# A minibinder against the strand face of a hydrogenase regulator

A single serine sits among the isoleucines and methionines on the strand face of this target, the iron-only hydrogenase system regulator from Bacillota. It offers a hydrogen bond within a mostly greasy surface, with a charged loop off to one side.

Target sequence: MEERVAIIGIFITDSSAAAKVNDLLHEYSDCIIGRMGVPCREKSMNIISIIVSAEPGRISALSGRLGRIEGISSKAMQAQVKPGASS

Starting binder, a helical design of 72 residues: SLLKEFLNLNFEGLSEEGFKRKIKKQIRKFKRKAKKEGSSEAELIVEHLKLMAIPKFGEDDPSFIEELEKIQ

The two are predicted to dock like this:
């Protein structure tokens, strides 16, 4: 099973949801390569970008679980590398 | 790596104008790398940078979002 690289944008509008987001990211910490925070205080929002390297199914699972958290929205964007394109 | 360059970006303390300038600069930078190297990582980063701008400006300054889409 091949791993893929994805960037997941997490847009937190309800500060009470931040703990749930952090707990969920902790569960996936073994496949999170890194994260970056982007403040958006003028919109009362925090933006977290994480980089994940995992099998597509696991990336989809994380994205789906994030989508169930009230007070946030998220979008996962996977690298578009074609198998064999490196030849 | 390009992903580490992206992770090292810092948007803290920027004015609205400063954020707009920085995000345009980074989109141009990574788009050039995507063209020169055929880099899927650079393209992913460009799309994500555009995505980050939508919550901040999508309703307040939709023309800025259009400007980002046209960057070459």
């Amino acid at each position: 099973m091949e791993e893929r690289v994805a960037i997941i944008g997490i847009f937190i509008t309800d500060s009470s949801a931040a703990a749930k987001v952090n707990d969920l990211l902790h569960e996936y910490s073994d496949c999170i390569i890194g994260r970056m925070g982007v403040p958006c205080r003028e919109k009362s929002m925090n933006i977290i970008s994480i980089i994940v390297s995992a099998e597509p199914g696991r990336i989809s699972a994380l994205s789906g679980r994030l989508g169930r958290i009230e007070g946030i929205s998220s979008k996962a964007m996977q690298a578009q590398v074609k198998p064999g394109a490196s030849s | 790596s390009l992903l580490k360059e992206f992770l090292n970006l810092n948007f803290e303390g920027l004015s609205e104008e400063g954020f707009k300038r920085k995000i345009k600069k980074q989109i141009r930078k990574f788009k050039r790398k995507a063209k020169k190297e055929g880099s899927s990582e650079a393209e992913l980063i460009v799309e994500h940078l555009k995505l980050m701008a939508i919550p901040k400006f999508g309703e307040d300054d939709p023309s800025f979002i259009e400007e980002l889409e046209k960057i070459q």

Every structure and binding outcome described here was computed, and none was measured.

In the starting model, binder helix 3 lay across the strands, with its H48 on that serine, target S49, and its K56 reaching E42 in the target's charged loop. Binder helix 1 laid L3, F6 and L7 on a patch including target I7, M36 and I51, while helix 2 set F19 against target V38. Each variant was made from the best design so far and compared with it, and all edits were to the binder.

## The centre of the site and the binder's periphery

H48I moved predicted binding downward. The histidine had packed against target I7 and S49 and hydrogen-bonded to the serine, whereas the isoleucine variant could not be placed reliably on the target. A branched hydrocarbon cannot make that bond, which may explain the loss.

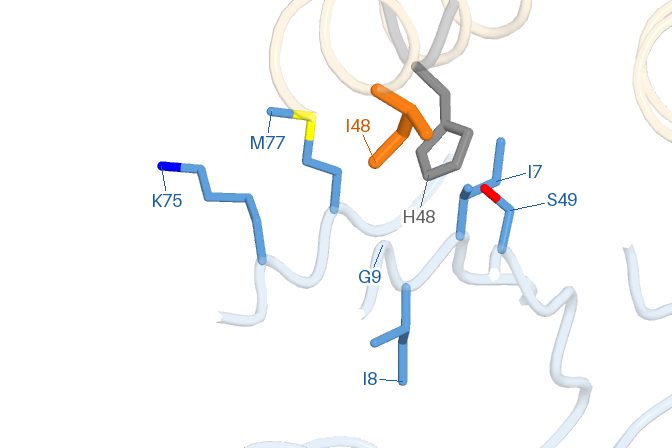
Binder edit H48I, with the old side chain in gray, the new one in orange and target residues including I7, S49 and M77 in blue. These views use one predicted model apiece and draw its polar contacts as dashes; the discussion ignores those that don't recur across predictions.

The N10G variant was predicted to be an equivalent binder. Neither residue at this loop position kept a steady hold on the target, so removing the side chain apparently cost little. The edit was not kept.

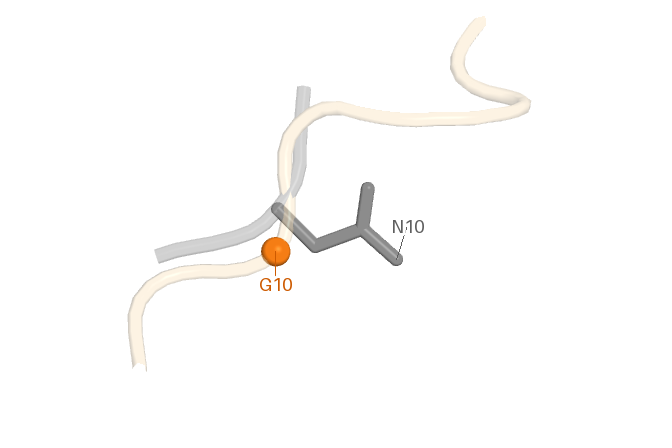
Binder edit N10G, with no target residue near enough to draw.

V46A came up as a predicted affinity gain and was carried forward. This helix 3 position made no lasting target contact before or after. Elsewhere, binder K56 gained packing against target E42, while binder F11 lost its packing on target V38. Alanine suits a helix better than valine does, so the benefit may have come from steadying helix 3.

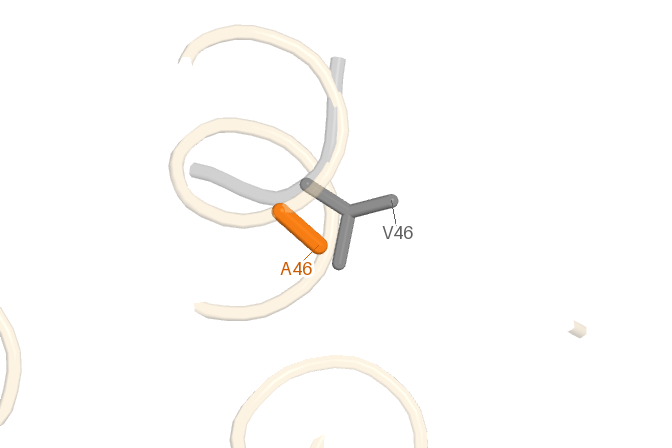
Binder edit V46A, with no target residue within drawing distance.

With H48R, predicted binding went sharply downward. The histidine's fit against target I7 and S49 gave way to a model with no dependable binding position. Arginine can donate hydrogen bonds, but it was probably too long, and too costly to bury, for this largely nonpolar spot.

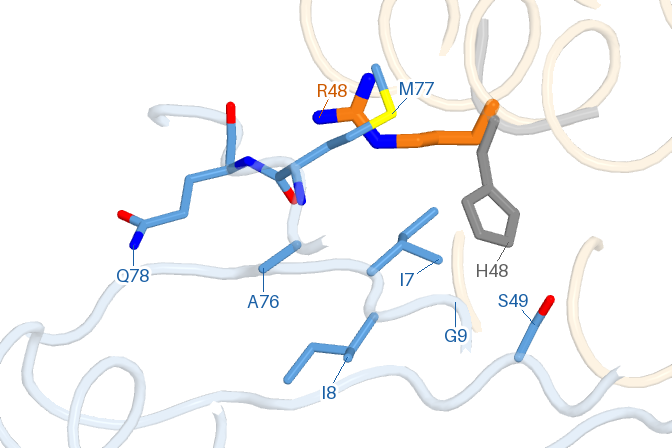
Binder edit H48R, overlaid on the earlier design's pose, near target I7, S49 and M77.

E16S and E47N together gave an improved binder in the prediction, and both were carried forward. Binder position 16, in helix 2, had no steady target contact either way, and N47 in helix 3 leaned on target M77 as the glutamate had. Binder K56 lost its recently gained packing on target E42. These contacts do not explain the improvement, and neither edit can be credited alone.

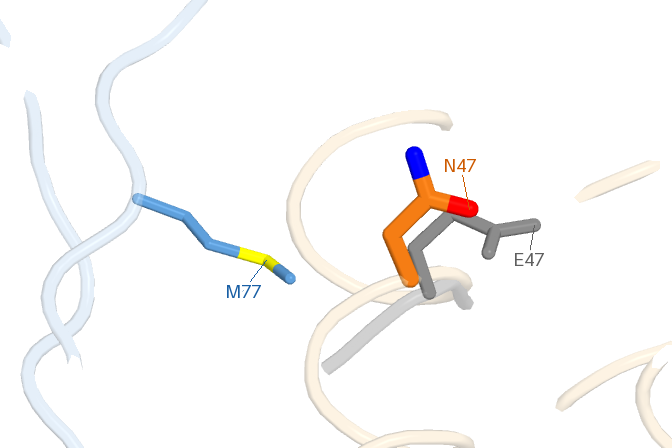
Binder edit E47N beside target M77.

## The hydrophobic face under the three helices

L7A with H48W registered as a predicted affinity loss. In helix 1, the leucine had covered target G34, R35 and I51, while alanine only grazed target R35 and M36. The tryptophan kept a hydrogen bond to target S49 and spread over target I7, I8, G9, F11 and M77. Among other shifts, binder N47 came off target M77. Either the lost leucine packing or the bulkier ring could have been responsible.

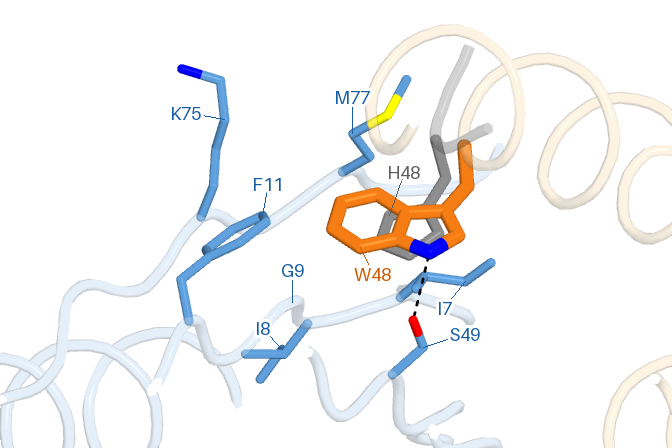
Binder edit H48W among target I7, F11, S49 and M77.

For F19K with H48W, the direction of predicted binding was steeply downward. The original side chains had rested on target V38 and on target I7 and S49, respectively, and with both replaced the binder found no convincing placement. This variant alone could not divide the blame.

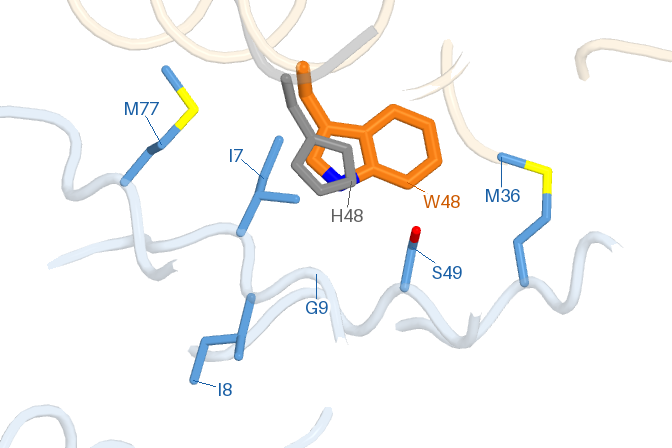
Binder edit H48W near target I7, M36, S49 and M77.

## The loops flanking the strands

The variant combining F11M and S40Y was predicted to be a badly impaired binder. The methionine, in a binder loop, packed against target V38, which the phenylalanine had only brushed. The tyrosine, in helix 3, reached target K82, where the serine had lightly touched target A79 and Q80. Binder K56, however, lost its hydrogen bond to the backbone of target P39. The new contacts may have shifted the binder's seating, though they do not clearly account for so large a loss.

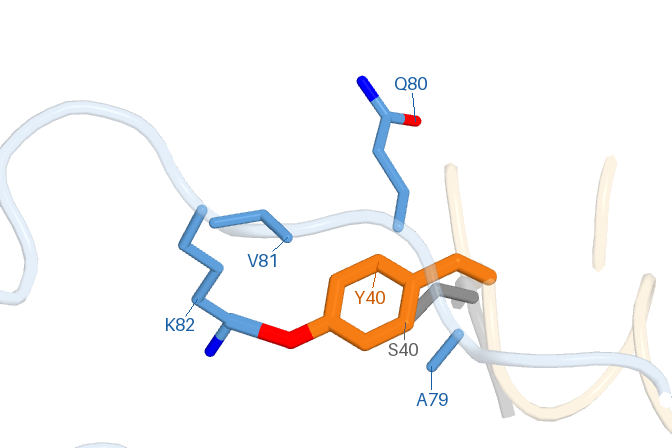
Binder edit S40Y beside target A79, Q80, V81 and K82.

K56L was flagged as a predicted loss of affinity. The lysine had hydrogen-bonded to the backbone of target P39, packed against target C40 and formed a salt bridge with target E42. Leucine kept the C40 contact and added target I47, but could make neither polar interaction. The salt bridge from binder E59 to target K43 also went, as did binder L3's contact with target V5. This edge seemed to need the charged tip of the side chain.

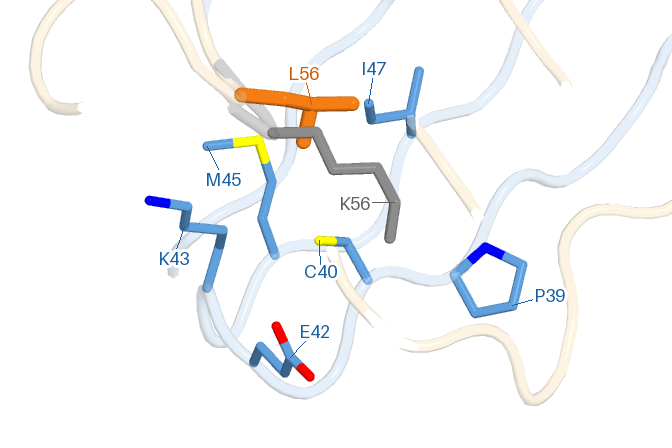
Binder edit K56L with target P39, C40, E42 and I47.

S40A moved predicted binding in neither direction to speak of, and was not retained. Alanine skimmed target A79 and Q80 just as serine had, suggesting that the hydroxyl contributed little in this design.

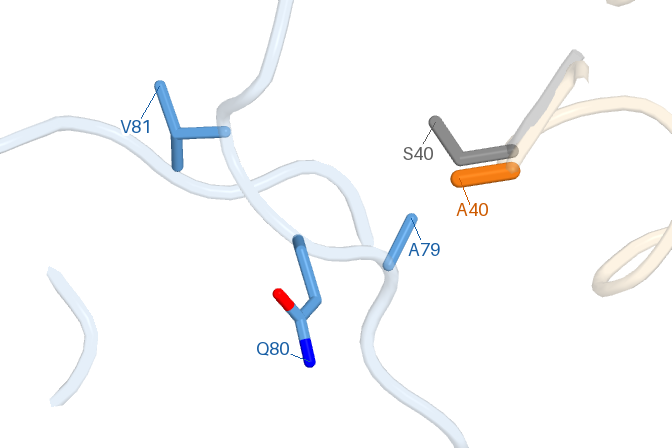
Binder edit S40A next to target A79, Q80 and V81.

The computed verdict on I54E with K56L was an impaired binder. Position 54 in helix 3 held no steady target contact as either residue, and the leucine again traded the lysine's polar bonds for packing on target I47. A hydrogen bond from binder S16 to target E42 appeared, as it had with K56L alone, but evidently did not compensate.

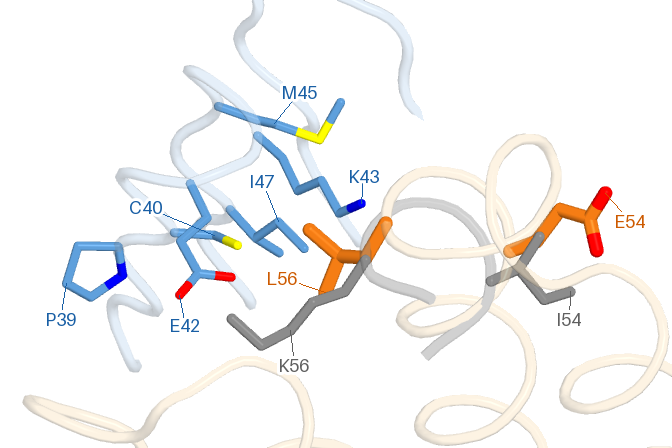
Binder edits K56L and I54E, with target P39, C40, E42, K43 and I47.

## Around target V38 and the neighbouring strands

F19K on its own signalled a large loss of predicted affinity. With the phenylalanine no longer lying on target V38, the model could not settle on a bound arrangement. A flexible, charged side chain is a poor partner for valine, and the ring may also have supported the binder's own fold.

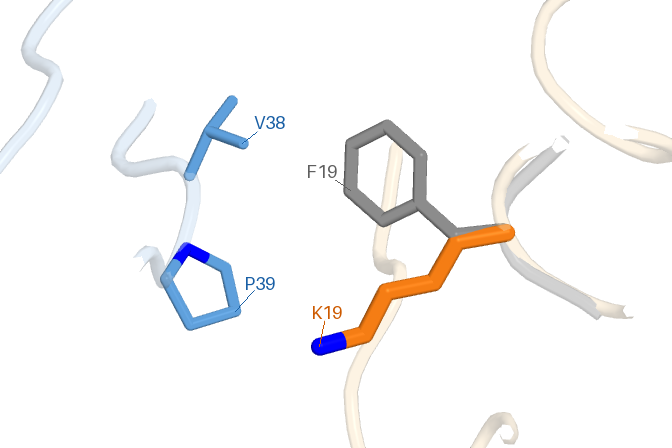
Binder edit F19K, superposed on the earlier design's pose, beside target V38 and P39.

I45V with H48L sent predicted binding far downward. Binder I45 had made only glancing contact with target I7, while H48 had supplied the bond to target S49, and the variant had no trustworthy docking position. Leucine, like isoleucine earlier, offers the serine no polar partner, although I45V may have shared in the damage.

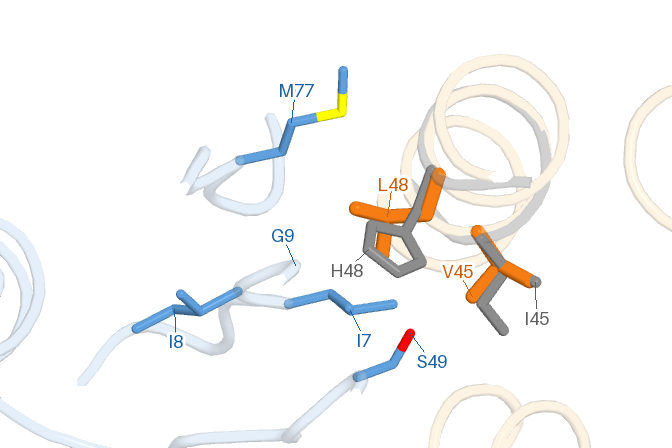
Binder edits H48L and I45V, laid onto the earlier design's pose, near target I7, S49 and M77.

The K56F variant was modelled as an impaired binder. Its ring lay against target V38, C40 and I47, but the bonds to target P39 and E42 were gone, along with the pairing of binder E59 and target K43. As with leucine, extra hydrophobic contact appeared to be a poor exchange for the amine.

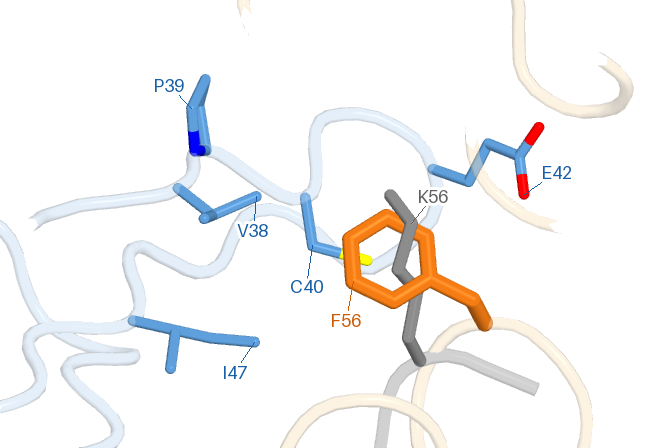
Binder edit K56F among target V38, C40, E42 and I47.

M52I registered as a large predicted gain in affinity and was carried forward. In the middle of helix 3, methionine had rested on target M36 and V38, whereas isoleucine engaged target F11 and I47. The binder's own F11 now packed on target M36, keeping that residue covered. A compact, branched side chain probably fitted these strands more snugly, with less flexibility to give up on binding.

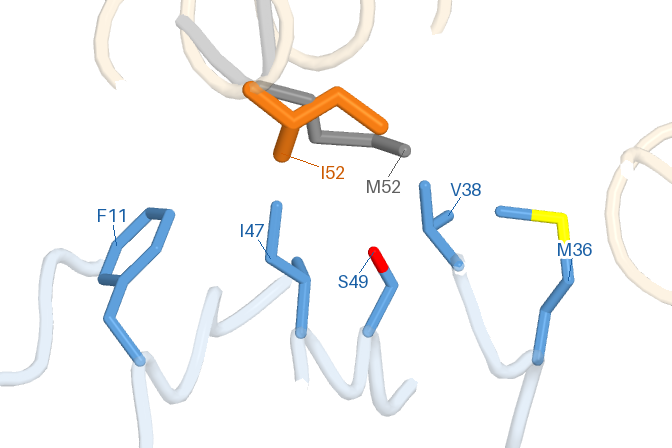
Binder edit M52I with target F11, M36, V38 and I47.

F19K, now on the design carrying I52, took predicted binding sharply downward. Replacing the ring that sat on target V38 again left the binder without a reliable placement, so the new packing in helix 3 apparently could not stand in for it.

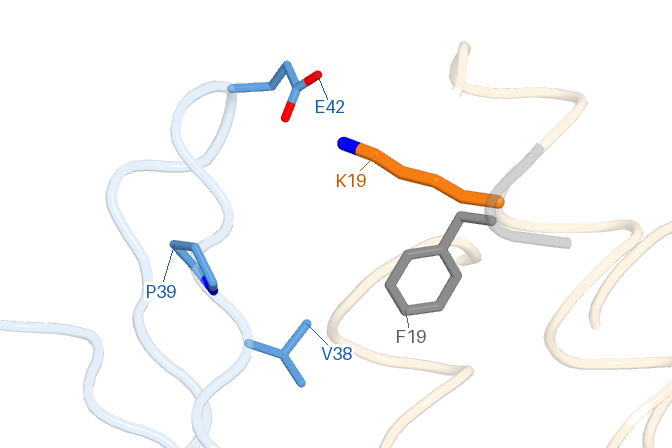
Binder edit F19K near target V38, P39 and E42.

## Along helix 3, from the serine to the charged loop

H48W alone yielded a severely impaired binder in the prediction. Tryptophan still hydrogen-bonded to target S49 and touched target I7, I8, G9, K75 and M77, but it no longer packed on the serine as histidine had. The hydrogen bond was therefore not sufficient. Together with the other replacements here, this suggests that the site needs a polar group on a ring of modest size.

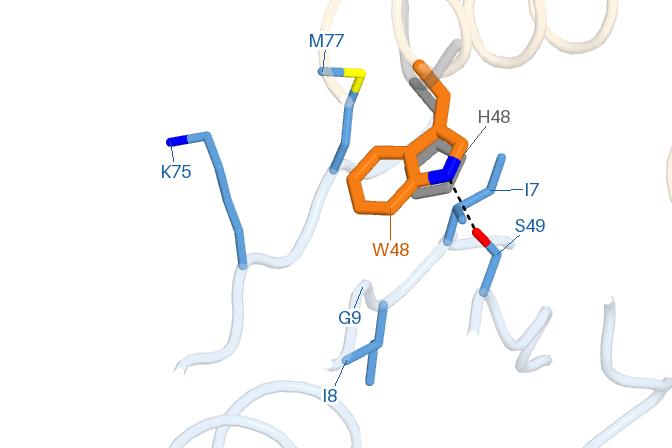
Binder edit H48W against target I7, S49, K75 and M77.

H48W with P55A was flagged as a large predicted affinity loss. This time the tryptophan both packed on and bonded to target S49. The proline had touched target F11 and M45, but alanine reached only the former. Binder I52 also came off target F11, and binder F11 off target M36, undoing contacts that had arrived with M52I. Since H48W alone had already done badly, the cost of P55A remained uncertain.

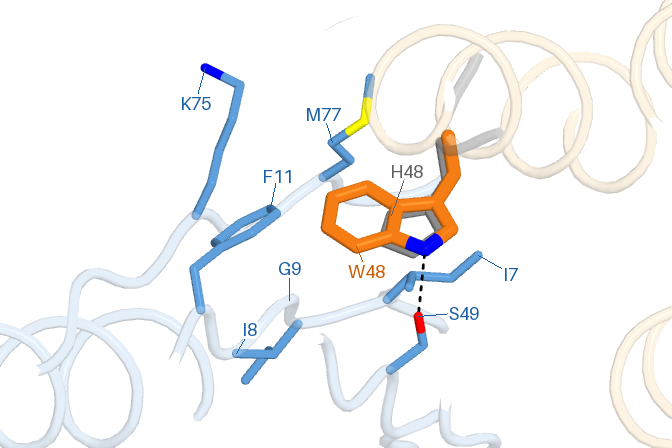
Binder edit H48W with target I7, F11, S49 and M77.

K56L, on the design carrying I52, drove predicted binding steeply downward. Leucine once more sat on target C40 and I47 without the lysine's bonds to target P39 and E42, and binder L3 slipped off target V5. The missing polar interactions were again the likeliest cause.

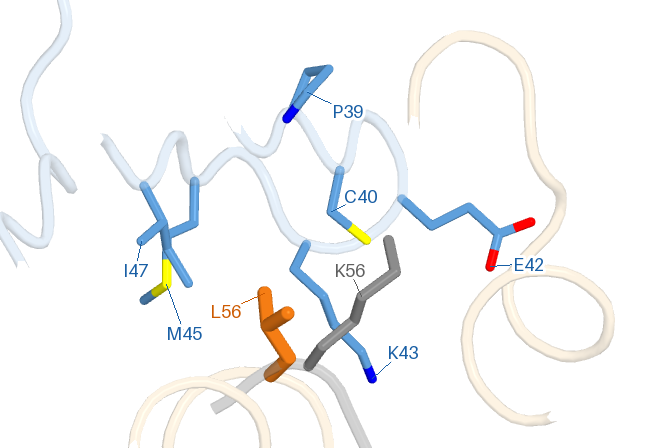
Binder edit K56L beside target P39, C40, E42 and I47.

## The interface as a whole

The best design overall carried E16S, V46A, E47N and M52I, and was predicted to bind far better than the start, with a confidently modelled interface.

Its sequence: SLLKEFLNLNFEGLSSEGFKRKIKKQIRKFKRKAKKEGSSEAELIANHLKLIAIPKFGEDDPSFIEELEKIQ

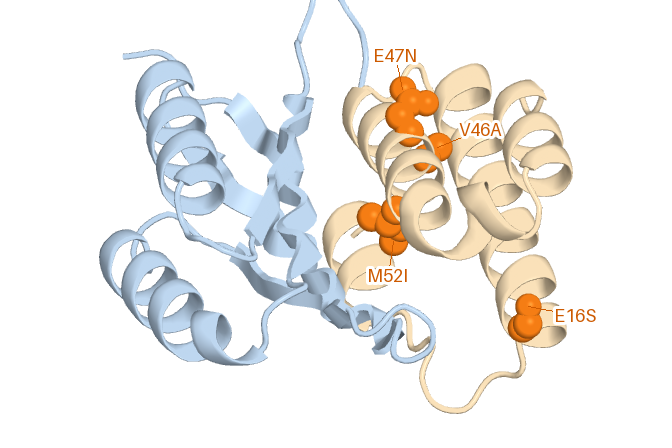
The whole final complex, with the target in pale blue, the binder in pale orange and the side chains that differ from the start as orange spheres.

The predictions favored a binder that covers the hydrophobic strands closely while satisfying the polar groups within and beside them. At binder position 48 that meant histidine on target S49, rather than an aliphatic residue, arginine or tryptophan. Position 52 did better with isoleucine, against target F11 and I47, than with methionine. Position 19 called for its hydrophobic ring on target V38, and position 56 for a lysine that could reach both target E42 and the backbone of target P39.

Binder L3, F6, L7, L44, L51 and P55 supplied much of the remaining hydrophobic cover, and binder E59 and D60 paired with target K43, though none of these was tested alone. A small residue sufficed at binder position 40, and alanine was preferred to valine at position 46, away from the target. The changes to avoid, by these predictions, were placing charge on the hydrophobic face, swapping the lysine at the charged loop for a greasy side chain, and adding bulk over the serine merely because it touches more of the target.